The target is a DUF1292 domain-containing protein from Paenibacillaceae.

Target sequence: MILLVEILEASMVYSKEDGHVGKVAFAVENHKQPYEIMLFSKKGKEWSYSLNFLNEPGGEEDIEAVEELLEDDDIYDQLIEAAKSKLQKEA

Starting nanobody, numbered sequentially along the chain: EVQLVESGGGLVQPGGSLTLSCAASGSIDDFMFPAWYRQAPGKKRELVAGIVSESFKDYADSVKGRFTISRDNAKNSVYLQMNSLRAEDTAVYYCAVLPEDDRSLHHWGQGTLVTVSS

The two are predicted to dock like this:
Amino acid sequence: MILLVEILEASMVYSKEDGHVGKVAFAVENHKQPYEIMLFSKKGKEWSYSLNFLNEPGGEEDIEAVEELLEDDDIYDQLIEAAKSKLQKEA
Amino acid sequence: EVQLVESGGGLVQPGGSLTLSCAASGSIDDFMFPAWYRQAPGKKRELVAGIVSESFKDYADSVKGRFTISRDNAKNSVYLQMNSLRAEDTAVYYCAVLPEDDRSLHHWGQGTLVTVSS
């Protein structure tokens, strides 16, 4: 369990057209504002992300710091797995 | 590798409309999240809108109901329709794309200026 981030909400949707599209709202230790990461993967194996502030915009240096944290595979995978655990499959 | 060219910016009165266009030199089908960002003078760059498909779009709260993002994969283009423009929408608008299977690298355009003023 990684303690640097706290998952606030998570979701993921799959469709043949869009692939996997995930959203995770999370807090980062010692940061004033929460974040939202969008996660994308066609087949669920390789992932790309778009990182934004969850609510009000903050400093660019805060986004850059979180992007550096996401280079740690343990942190990155924690966010991905949080979203995947909420996956709602279409019948 | 991919190059993005924004166009459609200009001077407009409050309440007016503009359409921004972004032309890509490669296929935007290969990118998961074409998006528009903006940066006002003295402020941080912020996400305005992003699109996965016509059924999956994301907007900043400040532009919901006023702006619409769309993509045309046949023309390798992404569009931002901006309505009910306000002075606070004044910014340089940047097109960006996010490649599949690479963790975090956005490709950015050079920007197009939108000025909303009387």

All structures and outcomes here are computed predictions, and none has been tested by experiment.

The first variant mutates the binder from S to K at position 53, R to M at 103 and S to M at 104. S53 hydrogen-bonds to target D18, and S104 rests on target Y49. R103 pairs backbones with target Y49, lies against Y49 and Y76, hydrogen-bonds to the L70 backbone and forms a salt bridge with D73. The variant underperforms the starting design in silico. It has no reliable pose, perhaps because it gives up polar anchors in two loops.

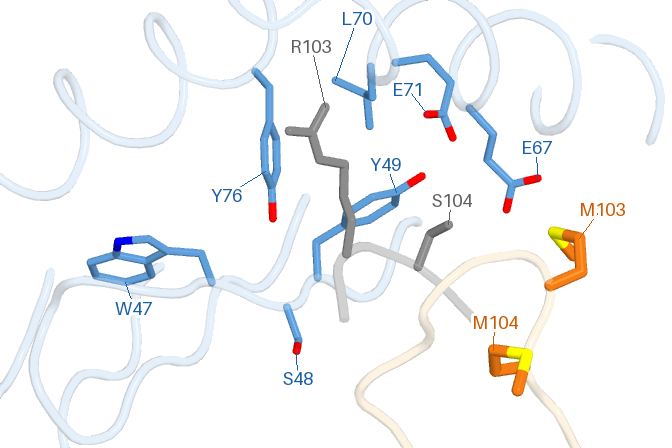
R to M at 103 and S to M at 104, overlaid on the earlier pose near target Y49 and Y76, with old side chains gray, new ones orange and target residues blue. Throughout, dashed lines are the polar contacts of just the one model drawn; some don't hold up in repeat predictions, and the text doesn't count them.

Next come F to I at position 33, E to D at 100 and R to W at 103. F33 covers target M38, F40 and S50, E100 touches target K42, and R103 bridges to target D73. These mutations are expected to reduce affinity. The binder's placement is uncertain, and losing either the ring at 33 or the charge at 103 could contribute.

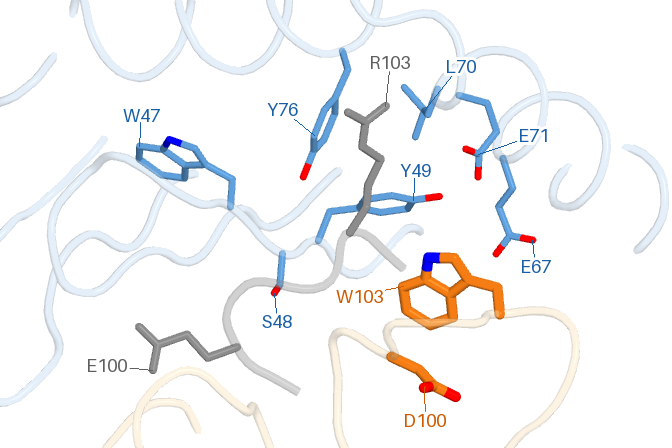
R to W at 103 and E to D at 100, overlaid on the earlier pose near target S48, Y49 and Y76.

Another variant combines V to E at position 52, P to N at 99 and R to K at 103. V52 contacts target D18, V21 and F40, P99 has a backbone hydrogen bond to target S48, and R103 reaches target L70 and D73. It underperforms in silico, with no dependable pose. Glutamate may be repelled by target D18, and lysine keeps arginine's charge but offers fewer hydrogen bonds.

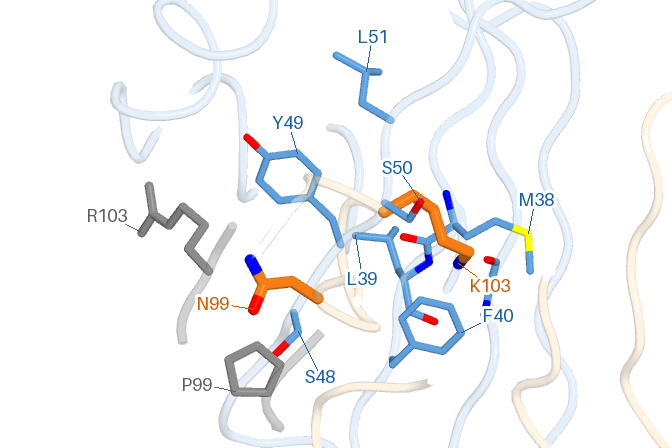
R to K at 103 and P to N at 99, overlaid on the earlier pose near target F40, S48 and Y49.

M to I at position 32 replaces a side chain lying against target F40 and K42. This mutation is expected to enhance affinity, and the variant becomes the running best. I32 keeps only the F40 contact, while binder Y37 gains a hydrogen bond to target N52. The stiffer, branched side chain may seat CDR1 better.

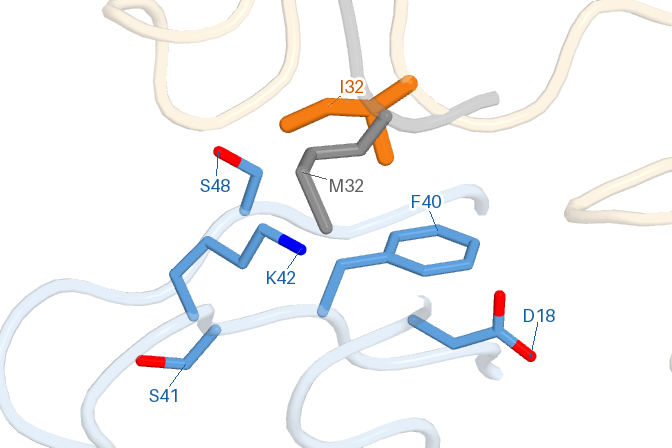
M to I at 32, beside target F40 and K42.

On that background come F to K at position 56, R to H at 103 and S to D at 104. F56 touches target V13, V21, K23 and M38, R103 spans target Y49, L70, D73 and Y76, and S104 meets target Y49. A large reduction in affinity is expected. No clear pose emerges; plausibly, lysine suits the mostly nonpolar patch poorly and histidine cannot match arginine's reach.

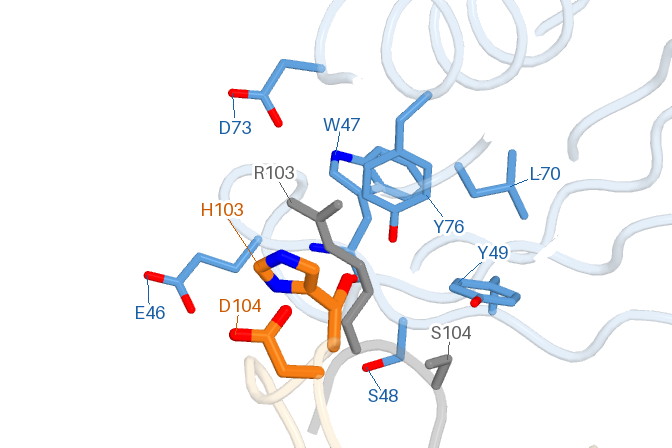
R to H at 103 and S to D at 104, with target Y49, D73 and Y76.

I to M at position 32 is paired with D to L at 102. I32 contacts target F40, and D102 makes a backbone hydrogen bond to target S48. The pair underperforms in silico and cannot be placed reliably. Restoring methionine presumably undoes the earlier gain, and leucine may also disturb CDR3.

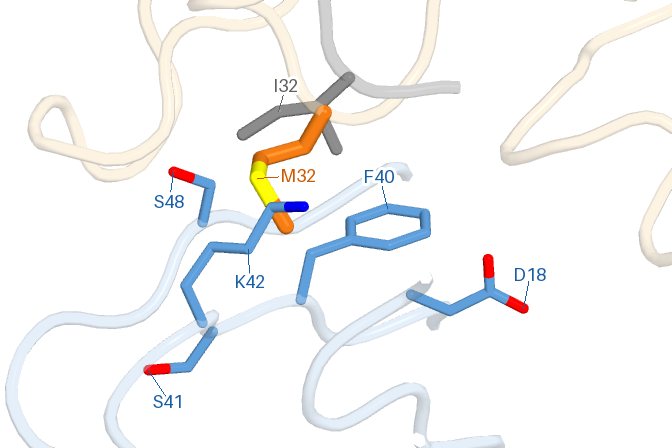
I to M at 32, beside target F40 and K42.

The next mutations are F to Y at position 33 and D to G at 101. F33 sits on target M38, F40 and S50, while D101 has no consistent partner. This variant outperforms the running best in silico and replaces it. Y33 keeps the same contacts, G101 makes no steady ones, and binder D58 is no longer near the like-charged target E36. Less repulsion from an acidic target may help, though neither mutation is tested alone.

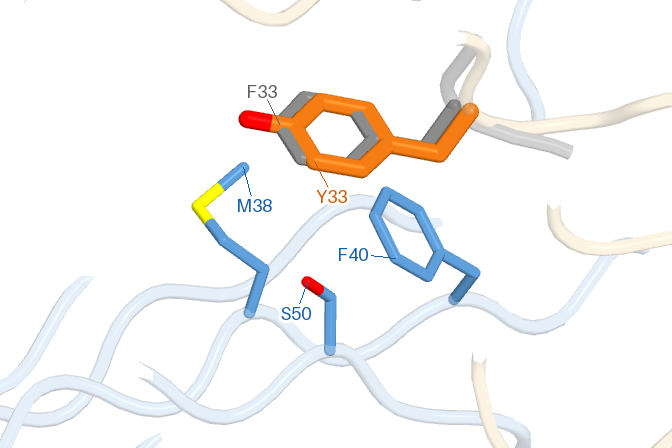
F to Y at 33, against target M38, F40 and S50.

Y to T at position 33, F to L at 56 and E to L at 100 follow. Y33 and F56 share target M38 and cover neighboring strand residues, while E100 touches target K42. The variant underperforms by a wide margin in silico. Its pose is unresolved, possibly because smaller side chains cannot cover the surface the two rings did.

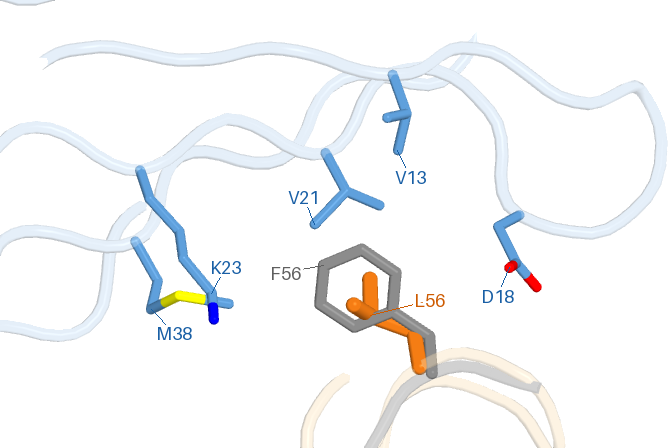
F to L at 56, overlaid on the earlier pose near target V13, V21 and M38.

D to G at position 102 alters a residue whose backbone hydrogen-bonds to target S48. The change is expected to reduce affinity. G102 keeps that bond, so the contacts do not explain the result; extra loop flexibility is one possibility.

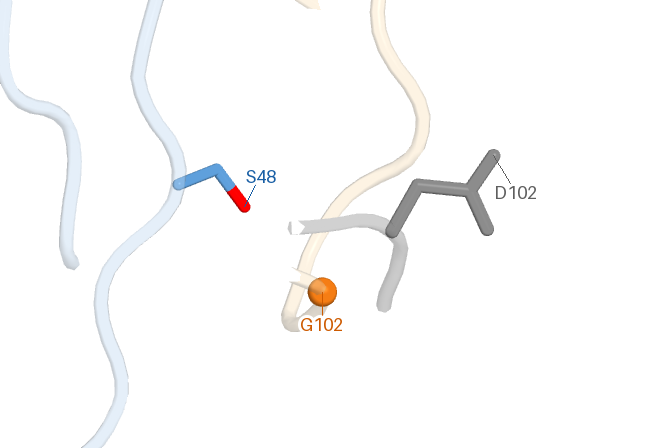
D to G at 102, beside target S48.

A further variant carries Y to I at position 33, S to Y at 55 and R to I at 103. Y33 covers target M38, F40 and S50, S55 grazes target D18, and R103 engages target Y49, L70 and Y76. Together they are expected to reduce affinity sharply. No trustworthy pose results, and isoleucine may be a poor substitute for either the ring or the long polar side chain.

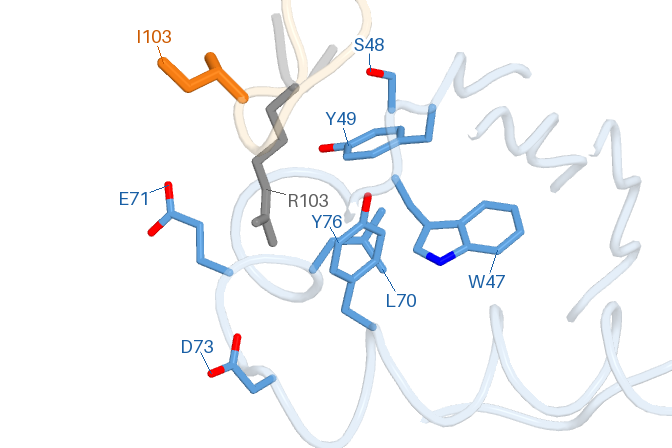
R to I at 103, with target Y49, L70 and Y76.

Within CDR3, P to E at position 99 joins S to G at 104 and L to I at 105. P99 now lacks a steady contact, S104 rests on target Y49, and L105 pairs backbones with that same tyrosine. The variant outperforms in silico and is carried forward. E99 and G101 make backbone hydrogen bonds to target S48, and I105 touches target S50. D102 and G104 take over the backbone pairing with target Y49 from R103 and L105. The loop appears to realign along the target strand, perhaps freed by losing proline and gaining glycine.

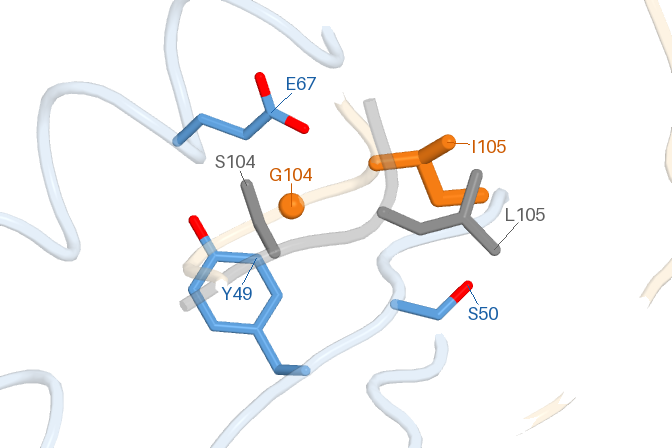
L to I at 105 and S to G at 104, with target Y49, S50 and E67.

D to G at position 102 is then made in this loop, where D102 has backbone bonds to both target S48 and Y49. In silico, it underperforms the running best. G102 only brushes target S48, and pairing with target Y49 shifts from binder 102 and 104 back to R103. Both glycine results fit the idea that aspartate helps hold the loop's shape.

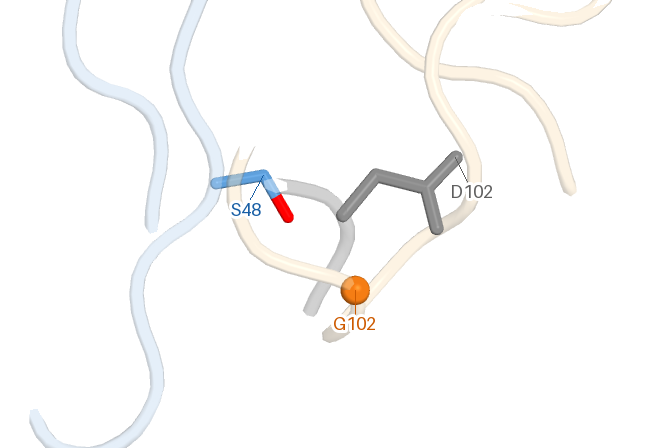
D to G at 102, with target S48.

The following variant has Y to W at position 33, V to H at 52 and R to A at 103. Y33 contacts target M38, F40 and S50, and V52 meets target D18 and V21. R103 touches target Y49, L70 and Y76 and forms salt bridges with E71 and D73. Affinity is expected to be greatly reduced. W33 and H52 gain hydrogen bonds to target S50 and D18 respectively, but A103 retains only target Y49, and binder I32 leaves target F40. The lost arginine contacts may outweigh the new bonds, although the bulkier rings could also contribute.

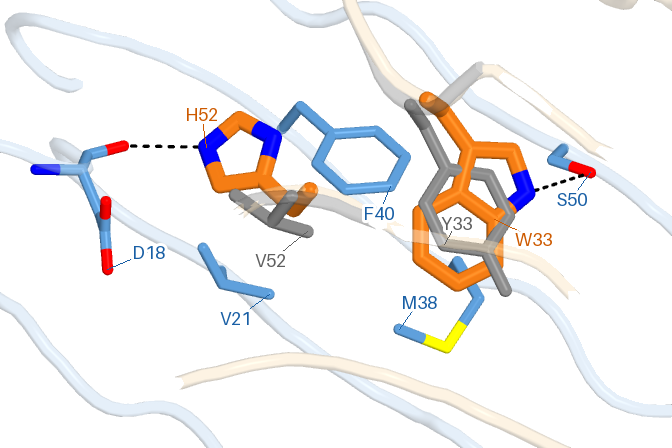
Y to W at 33 and V to H at 52, with target D18, F40 and S50.

F to Y at position 56 comes with D to N at 58 and E to P at 100. F56 lies on target V21 and K23, D58 forms a salt bridge with that lysine, and E100 skims target E46 and S48. This set is expected to enhance affinity and becomes the running best. Y56 covers target V13, V21 and M38, N58 hydrogen-bonds to target K23, and P100 stays peripheral. Broader nonpolar contact, less negative charge and a stiffer loop are all possible reasons.

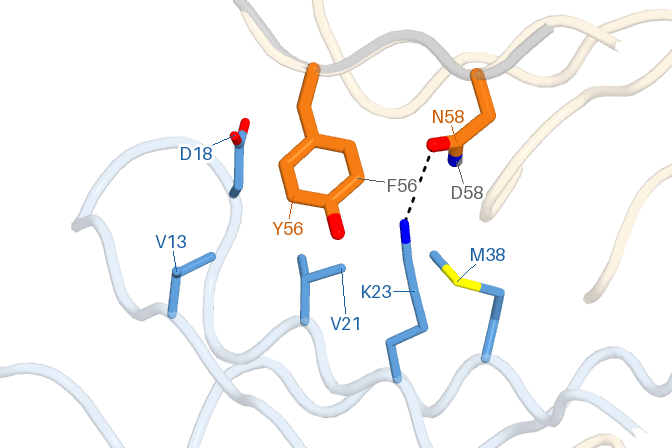
F to Y at 56 and D to N at 58, with target V13, V21, K23 and M38.

L to Y at position 98, G to N at 101 and I to V at 105 are tried together. L98 nestles against target F40, Y49 and S50, the G101 backbone bonds to target S48, and I105 lightly touches target Y49, S50 and E67. The variant underperforms heavily in silico. Y98 keeps only target S50, adding a hydrogen bond, N101 moves to target E46, and V105 has no steady partner. Binder D102 and G104 both lose their pairing with target Y49, suggesting that added bulk displaces the loop.

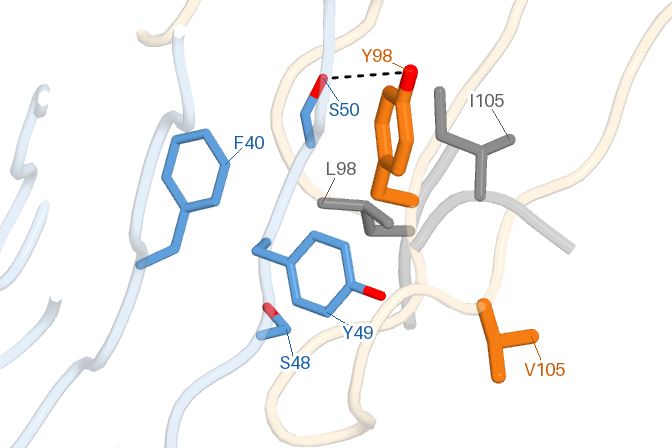
L to Y at 98 and I to V at 105, with target F40, Y49 and S50.

Y to F at position 33 is combined with E to R at 99 and I to P at 105. Y33 covers target M38, F40 and S50, the E99 backbone bonds to target S48, and I105 grazes target Y49, S50 and E67. The combination is expected to reduce affinity substantially. F33 and R99 preserve their contacts, but P105 only skims target E67. Binder L98 loses target Y49 and S50, and binder R45 loses its salt bridge to target E60. Proline may distort the base of CDR3, though its effect is not isolated.

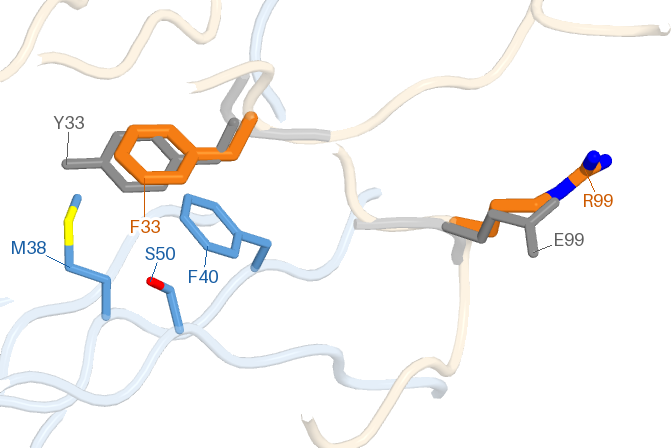
Y to F at 33 and E to R at 99, with target M38, F40 and S50.

The overall best design carries I32, Y33, Y56, N58, E99, P100, G101, G104 and I105, and it far outperforms the starting nanobody in silico.

Final sequence: EVQLVESGGGLVQPGGSLTLSCAASGSIDDFIYPAWYRQAPGKKRELVAGIVSESYKNYADSVKGRFTISRDNAKNSVYLQMNSLRAEDTAVYYCAVLEPGDRGIHHWGQGTLVTVSS

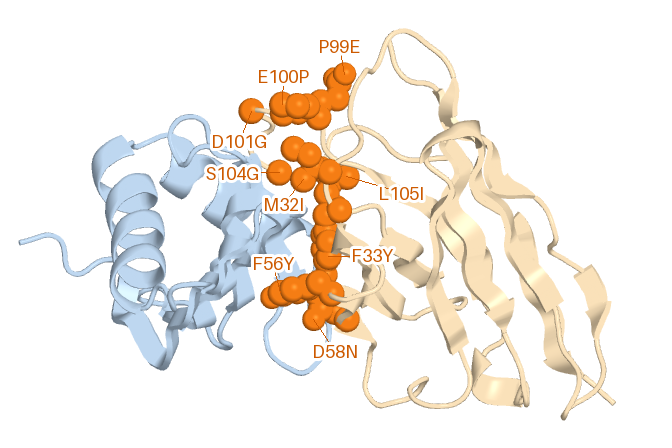
The final complex, with the target pale blue, the binder pale orange and side chains that differ from the start as orange spheres.

The predictions favor a binder that covers the target's nonpolar strand residues V13, V21, M38 and F40, using isoleucine at 32, aromatic rings at 33 and 56 (tyrosines in the best design), valine at 52 and leucine at 98. Around this patch, binder S53, N58, Y37 and R45 supply polar partners for target D18, K23, N52 and E60 respectively. They also favor a CDR3 whose backbone bonds to target S48 and Y49, with glycines at 101 and 104, aspartate at 102, and arginine at 103 reaching the acidic target E71 and D73.

Glycine at 102 is the most directly supported thing to avoid. Every variant replacing R103 also fares worse, though always alongside other mutations. With the same caveat, the predictions disfavor nonaromatic residues at 33 and 56, charge or bulk at 52, larger side chains at 98 and 101, and proline at 105.